Interviewer: The target is a phage antitermination protein from Proteus: MKNISKILEEWGAWVANDPIIFCLLNKKKTIPEKIKLRKQCTHHKANIINDLMKMLMIYNKEDYQLLINYYVFGKTFIELAKYEKCSDTYIGKKLKKAEGLVEGMLIFYMKIENIKRLK

The starting nanobody, numbered sequentially along its chain, is: DVQLVESGGGLVQAGGSLRLSCAASGFTFGDYTMYWGRQAPGKGREWVSGIDMFEINTAYASSVKGRFTISRDNAKNTLYLQMNNLKPEDTALYYCAKGKTGFLTKLTVDNFDYWGQGTQVTVSS

The predicted pose of the binder on its target:
């Protein structure tokens, strides 16, 4: 099974390099070059991950913002810990939880799409 | 032009291991489910394993589950099959196949869009 972190790294690079999607984030934040230079996922994969991230934003806005700050804006654990006023170890736990939610949604989404295409 | 080129087959004693590779070209490898199939002498084609475009769902025929591991490296456009604890009944021409979509579908060869020429695996008793 591919690591969900790698999937989200490639998605974040895709988002960081799409000027229309970046404008829709409505942020005045800069994106580090290291994020923009990562391998991007394909547009097809990005559309799937985008739909899952929209669902996450509705149902768990804190996890959504953590993932965006980490994978798109390249915030470090230290920076995120300052934002959330907690330890960087706790940020690591929160990140793994948020990644697990996206991984669970992706597993389910892919199985449902498989069933629909068998019809 | 879709091209799928298998390698890594050979003769191995029962209980041994082999790792098959499949080099893909002519399509966006990362957007498609990939499969392994096999055909034993005098038998029809058999679905062996599949892996979706995200590498998050995998599936195996019951006869190989626990012994075979499918994987892919989308950066190298390469599909792999690690075969452990090989048995004489695993003797077959093994081929990789491109799926029609990126989703893991029913466990049949009917979902194969294109397939390679195959690599021979022979397991001696």
């Amino acid at each position: 099974m591919k690591n969900i972190s790698k999937i989200l790294e490639e998605w974040g690079a895709w988002v960081a390099n799409d000027p229309i999607i970046f404008c829709l984030l409505n942020k005045k934040k800069t994106i580090p070059e290291k994020i923009k230079l990562r391998k991007q996922c394909t547009h097809h994969k990005a559309n799937i991950i985008n739909d899952l991230m929209k669902m996450l934003m509705i149902y768990n806005k804190e996890d959504y913002q953590l993932l965006i700050n980490y994978y798109v804006f390249g915030k470090t654990f230290i920076e995120l810990a300052k934002y959330e006023k907690c330890s960087d170890t706790y940020i690591g736990k929160k990140l793994k939880k948020a990644e697990g939610l996206v991984e669970g949604m992706l597993i389910f989404y892919m199985k449902i799409e498989n069933i629909k295409r068998l019809k | 032009d879709v091209q799928l080129v298998e390698s890594g087959g050979g003769l191995v004693q029962a209980g041994g291991s082999l790792r098959l590779s499949c080099a893909a070209s002519g399509f966006t490898f990362g957007d498609y489910t990939m499969y392994w199939g096999r055909q034993a002498p005098g038998k029809g084609r058999e679905w062996v394993s599949g892996i979706d475009m995200f590498e998050i769902n995998t599936a195996y025929a019951s006869s190989v589950k626990g012994r075979f591991t499918i994987s892919r490296d989308n950066a190298k456009n390469t599909l792999y099959l690690q075969m452990n604890n090989l048995k004489p009944e695993d003797t077959a021409l093994y081929y990789c196949a491109k799926g029609k979509t990126g989703f893991l579908t029913k466990l049949t060869v009917d979902n194969f869009d294109y397939w390679g020429q195959g690599t021979q695996v022979t397991v001696s008793s």

Designer: All structures and binding effects here are computed estimates, untested by experiment.

Interviewer: What does F54I do in the binder's CDR2?

Designer: Phe54 rests against the target's Ile7, Lys45, Ile48, Ile49, Leu106 and Met110. With isoleucine, computed binding goes down sharply. No reliable pose emerges, but a smaller, branched side chain probably cannot fill this largely hydrophobic pocket.

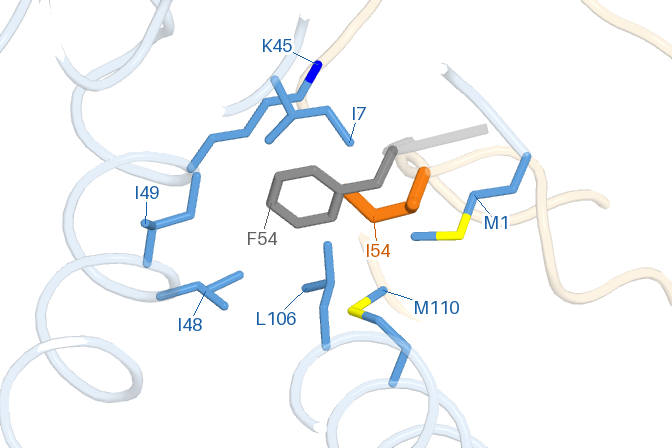
F54I near target Ile48, Leu106 and Met110, with the old side chain gray, the new one orange and target residues blue. The close-ups each come from a single predicted structure, whose polar contacts are dashed; the description keeps to bonds found in a majority of the models.

Interviewer: And D52I, in the same loop?

Designer: Asp52 lies against target Met110. This variant is a far poorer predicted binder, with no dependable placement. A hydrophobic neighbor apparently does not guarantee that a hydrophobic replacement will fit.

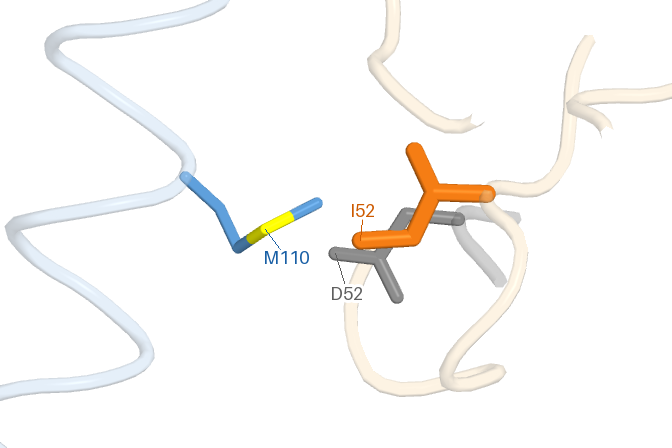
D52I beside target Met110.

Interviewer: What about G30D in CDR1?

Designer: Gly30 hydrogen-bonds through its backbone to target Lys45. Computed binding is essentially unchanged. Aspartate keeps that bond, touches target Thr42 and forms a salt bridge with Lys39, gains perhaps offset by the cost of shedding water.

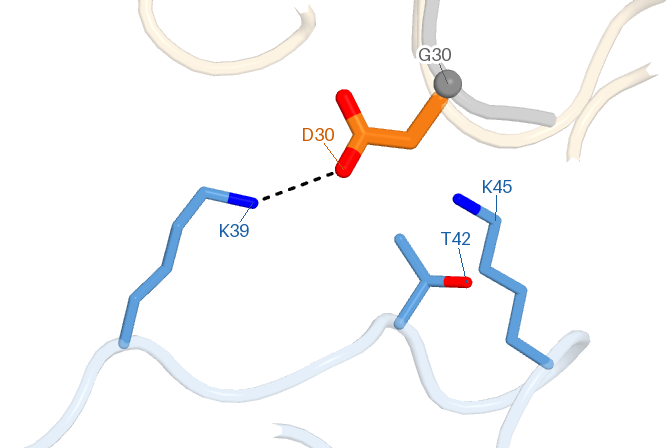
G30D with target Lys39, Thr42 and Lys45.

Interviewer: How does N57D fare in CDR2?

Designer: Asn57 only grazes target Ile107, Met110 and Lys111. Predicted binding stays level, although aspartate forms a salt bridge with Lys111 and a hydrogen bond to target Asn114. These may merely replace interactions with water.

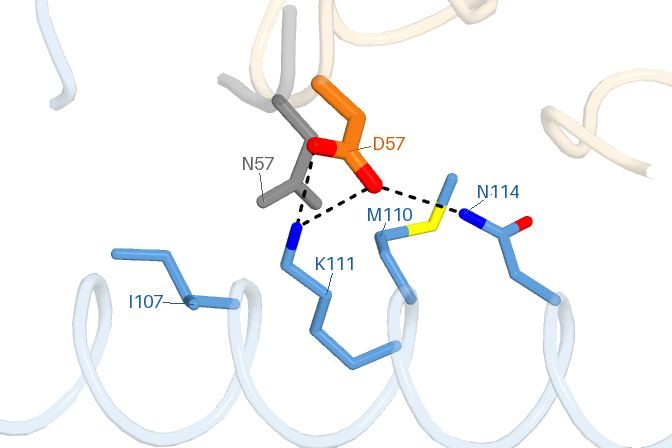
N57D with target Ile107, Lys111 and Asn114.

Interviewer: And T105Q in CDR3?

Designer: Thr105 brushes target Asn114 and Leu118. The variant is predicted to bind about as well. Glutamine leans on Leu118 and its backbone bonds to Asn114, apparently adding little.

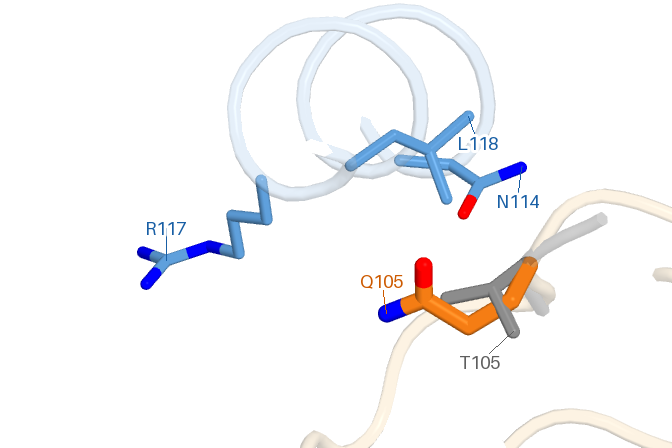
T105Q near target Asn114 and Leu118.

Interviewer: What happens with I56D in CDR2?

Designer: Ile56 contacts target Met1, Leu106 and Ile107. Computed binding drops steeply, and the pose becomes uncertain. Burying a charge against these nonpolar residues is probably costly.

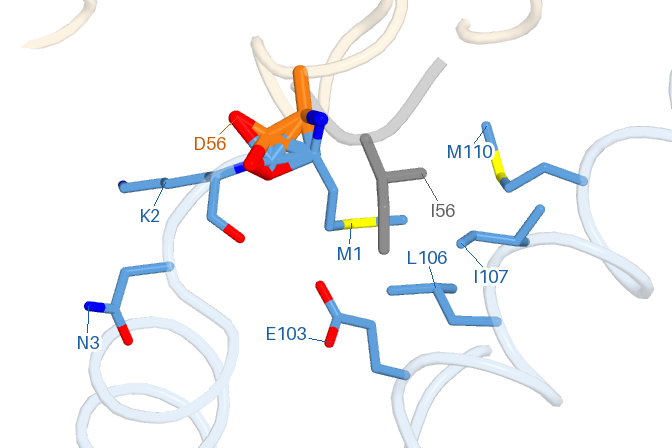
I56D among target Met1, Leu106 and Ile107.

Interviewer: And I56S?

Designer: Replacing the same isoleucine on that patch with serine gives a poorer predicted binder. Serine retains only the contact with target Ile107, so it is likely too small to cover the surface.

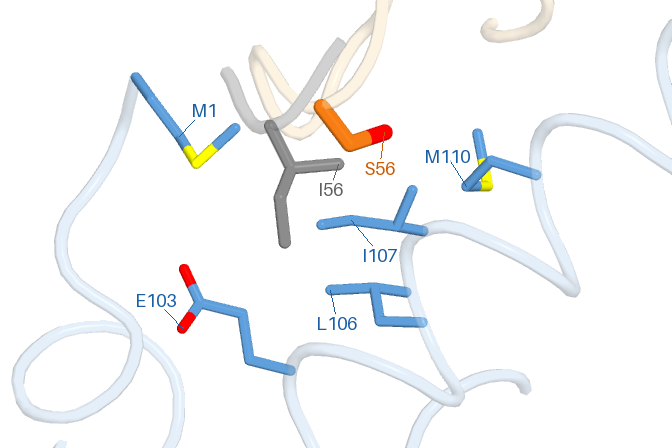
I56S with target Met1, Leu106 and Ile107.

Interviewer: What does G30E do?

Designer: The comparison is still the starting sequence, where Gly30 offers just its backbone bond to target Lys45. Computed binding goes up, and this becomes the working design. Glutamate lies along target Thr42 and Lys45, and may reach the lysine's positive charge more easily than the shorter aspartate.

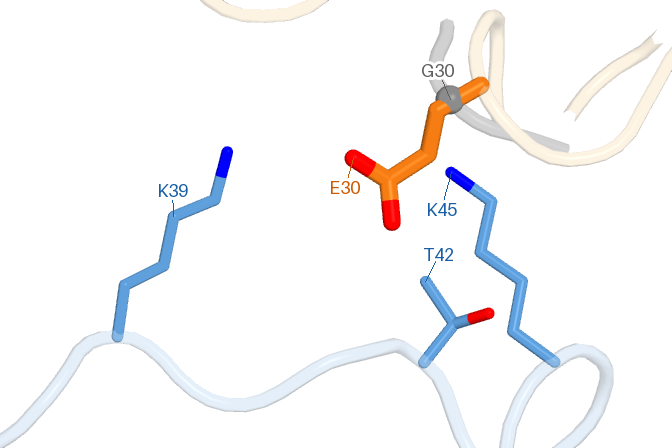
G30E with target Lys39, Thr42 and Lys45.

Interviewer: With Glu30 in place, what about I56N?

Designer: Ile56 now touches target Leu106, Ile107 and Met110. The variant is predicted to bind far more weakly and has no trustworthy pose. Asparagine is neutral, which suggests that this patch disfavors short polar groups even without a charge.

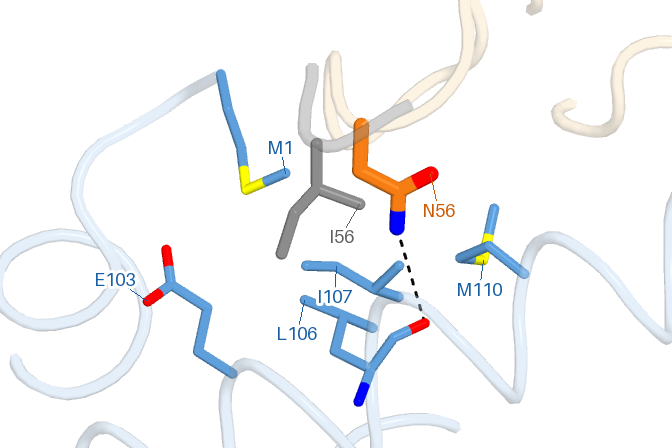
I56N near target Leu106, Ile107 and Met110.

Interviewer: And F54M?

Designer: Phe54 still occupies the pocket lined by target Ile7, Ile48, Leu106 and their neighbors. Computed binding goes down. Methionine keeps the other contacts but loses Ile7, and a flexible chain probably fills the space less fully than a ring.

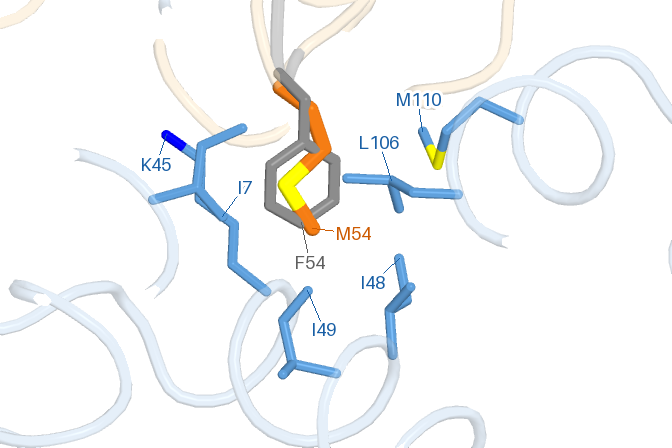
F54M among target Ile7, Ile48, Ile49 and Leu106.

Interviewer: How about K106R in CDR3?

Designer: The binder's Lys106 only skims target Asn114 and Arg117. Predicted binding hardly moves. Arginine finds no lasting partner, so this position seems peripheral.

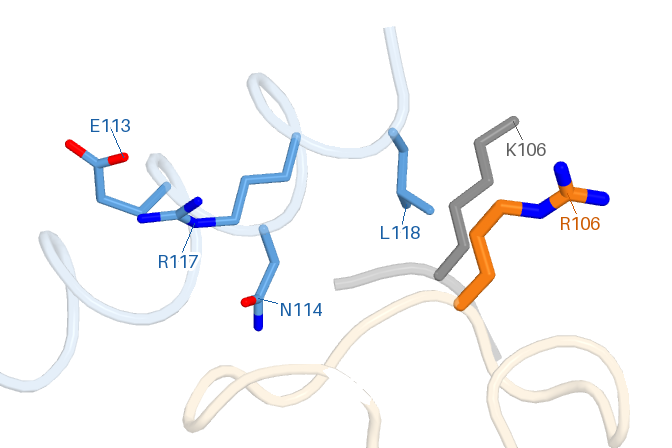
K106R near target Asn114 and Arg117.

Interviewer: And F103L, in that loop?

Designer: Phe103 sits against target Tyr109 and Met110. Leucine makes a poorer predicted binder. It holds Met110 but loses Tyr109, suggesting that a ring matters. Elsewhere, binder Asp52 leaves Met110, while Asn57 and Thr105 pick up target Ile107 and Glu113, respectively.

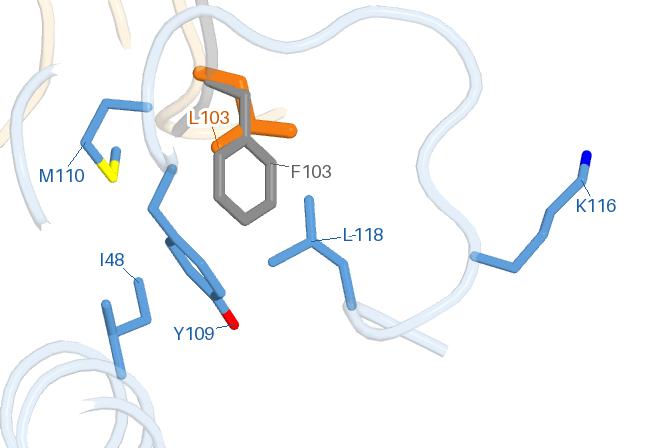
F103L with target Tyr109 and Met110.

Interviewer: What does D31S do in CDR1?

Designer: Asp31 hydrogen-bonds to target Thr42 and nestles against it and His44. Computed binding falls a long way. With no reliable pose the cause is uncertain, but serine may be too short to replace the carboxylate's bond.

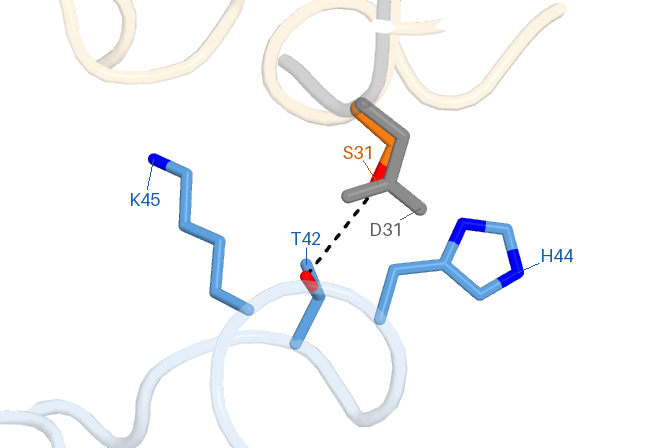
D31S beside target Thr42 and His44.

Interviewer: And D52S?

Designer: Asp52 still touches target Met110. This variant is predicted to bind more weakly. Serine scarcely reaches Met110, binder Met53 loses its backbone bond to target Lys45, and binder Glu55 leaves target Lys2. Binder Asn57 gains a bond to target Asn114, but Glu30 nears the target's like-charged Glu10. Such scattered changes suggest that aspartate helps position CDR2.

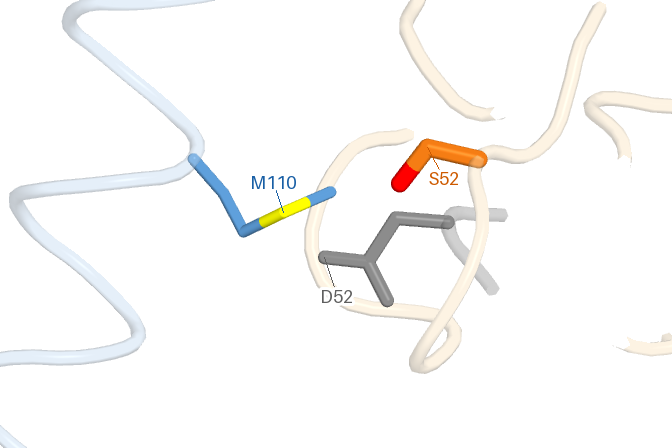
D52S beside target Met110.

Interviewer: What about D52L?

Designer: Leucine replaces that same aspartate next to target Met110, and computed binding goes down heavily. The binder has no convincing placement. As with isoleucine, nonpolar bulk may disturb a loop shape that aspartate supports.

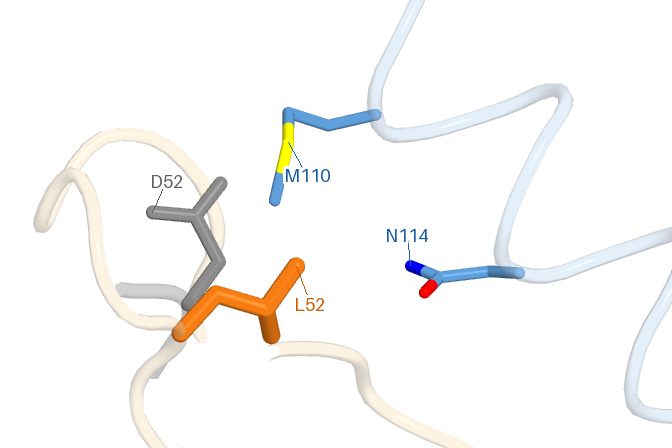
D52L with target Met110 and Asn114.

Interviewer: How does F103H fare?

Designer: Phe103 presents a nonpolar ring to target Tyr109 and Met110. With histidine, the variant is predicted to bind far more tightly and becomes the working design, retaining Glu30. Histidine keeps both contacts and hydrogen-bonds to target Asn114 and the backbones of Tyr109 and Ile112. Its ring nitrogens probably satisfy polar groups that phenylalanine cannot. Binder Asn57 also settles on target Ile107, and Thr105 on target Lys111 and Ile112, while Asp52 leaves Met110.

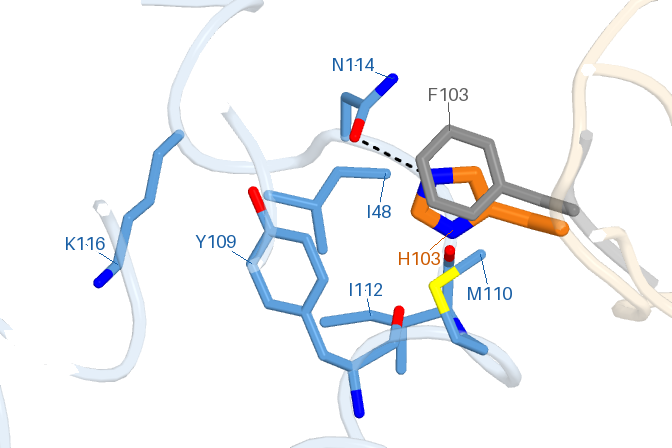
F103H with target Tyr109, Met110, Ile112 and Asn114.

Interviewer: On that background, what does I56Q do?

Designer: Ile56 covers target Leu106, Ile107 and Met110. Computed binding goes down. Glutamine touches target Ile7 and Leu106 and bonds to the Lys2 backbone, but gives up Ile107 and Met110, and binder Asn57 also slips off Ile107. The hydrogen bond apparently does not repay the lost hydrophobic contact.

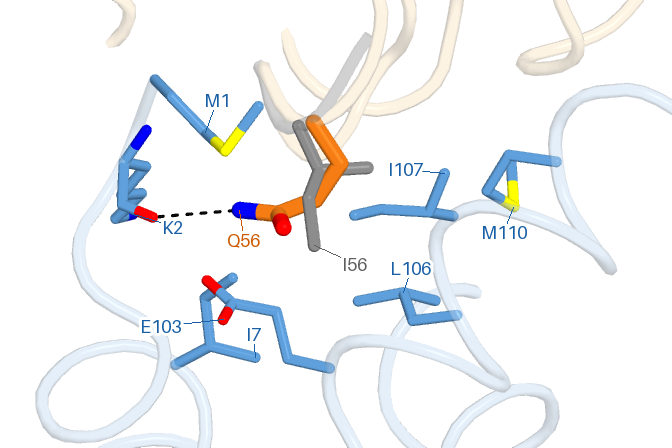
I56Q among target Lys2, Ile7, Leu106 and Ile107.

Interviewer: And N57I?

Designer: Asn57 now bonds to the backbone of target Ile107 and rests on that residue and Lys111. The variant is a poorer predicted binder. Isoleucine touches both and adds Met110, but its side chain cannot hydrogen-bond. Binder Ile56 also loses target Met110, and His103 its bond to target Asn114, so the substitution may unsettle its neighbors.

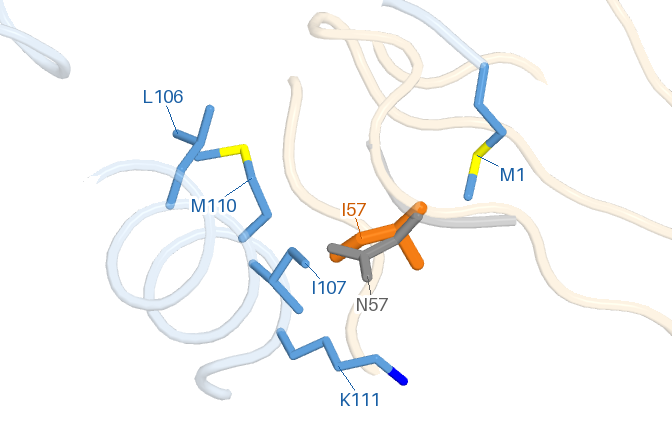
N57I with target Ile107, Met110 and Lys111.

Interviewer: Which design comes out best overall?

Designer: The one carrying G30E and F103H is a far better predicted binder than the start. Its interface is modeled with confidence and includes a salt bridge from Glu30 to target Lys45.

Its sequence is: DVQLVESGGGLVQAGGSLRLSCAASGFTFEDYTMYWGRQAPGKGREWVSGIDMFEINTAYASSVKGRFTISRDNAKNTLYLQMNNLKPEDTALYYCAKGKTGHLTKLTVDNFDYWGQGTQVTVSS

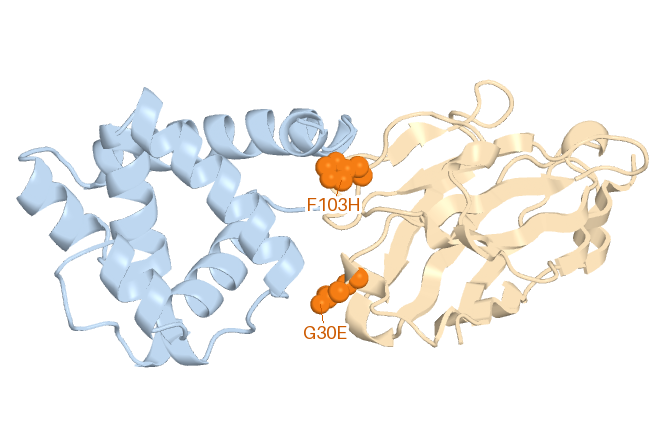
The whole final complex, with the target pale blue, the binder pale orange, and the G30E and F103H side chains as orange spheres.

Interviewer: So what does this target want from a binder?

Designer: The predictions favor a hydrophobic center with well-placed polar groups around it. In CDR2, that means aromatic Phe54 in the pocket around target Ile7, Ile48, Ile49 and Leu106, and nonpolar Ile56 over target Leu106, Ile107 and Met110. Binder Met53 sits alongside, though no variant tests it.

Around that center, they favor glutamate at 30 reaching target Lys45, aspartate at 31 bonding to target Thr42, and asparagine at 57 bonding to the target backbone. Aspartate is preferred at 52, possibly for loop shape. The largest predicted gain comes from histidine at 103, which combines ring contact with hydrogen bonds.

They disfavor polar residues at 56, giving up the ring at 54 or 103, serine at 31 or 52, and branched hydrophobic residues at 52 or 57. Extra contacts alone are not enough, since the salt bridges from aspartate at 30 or 57 leave computed binding about where it is.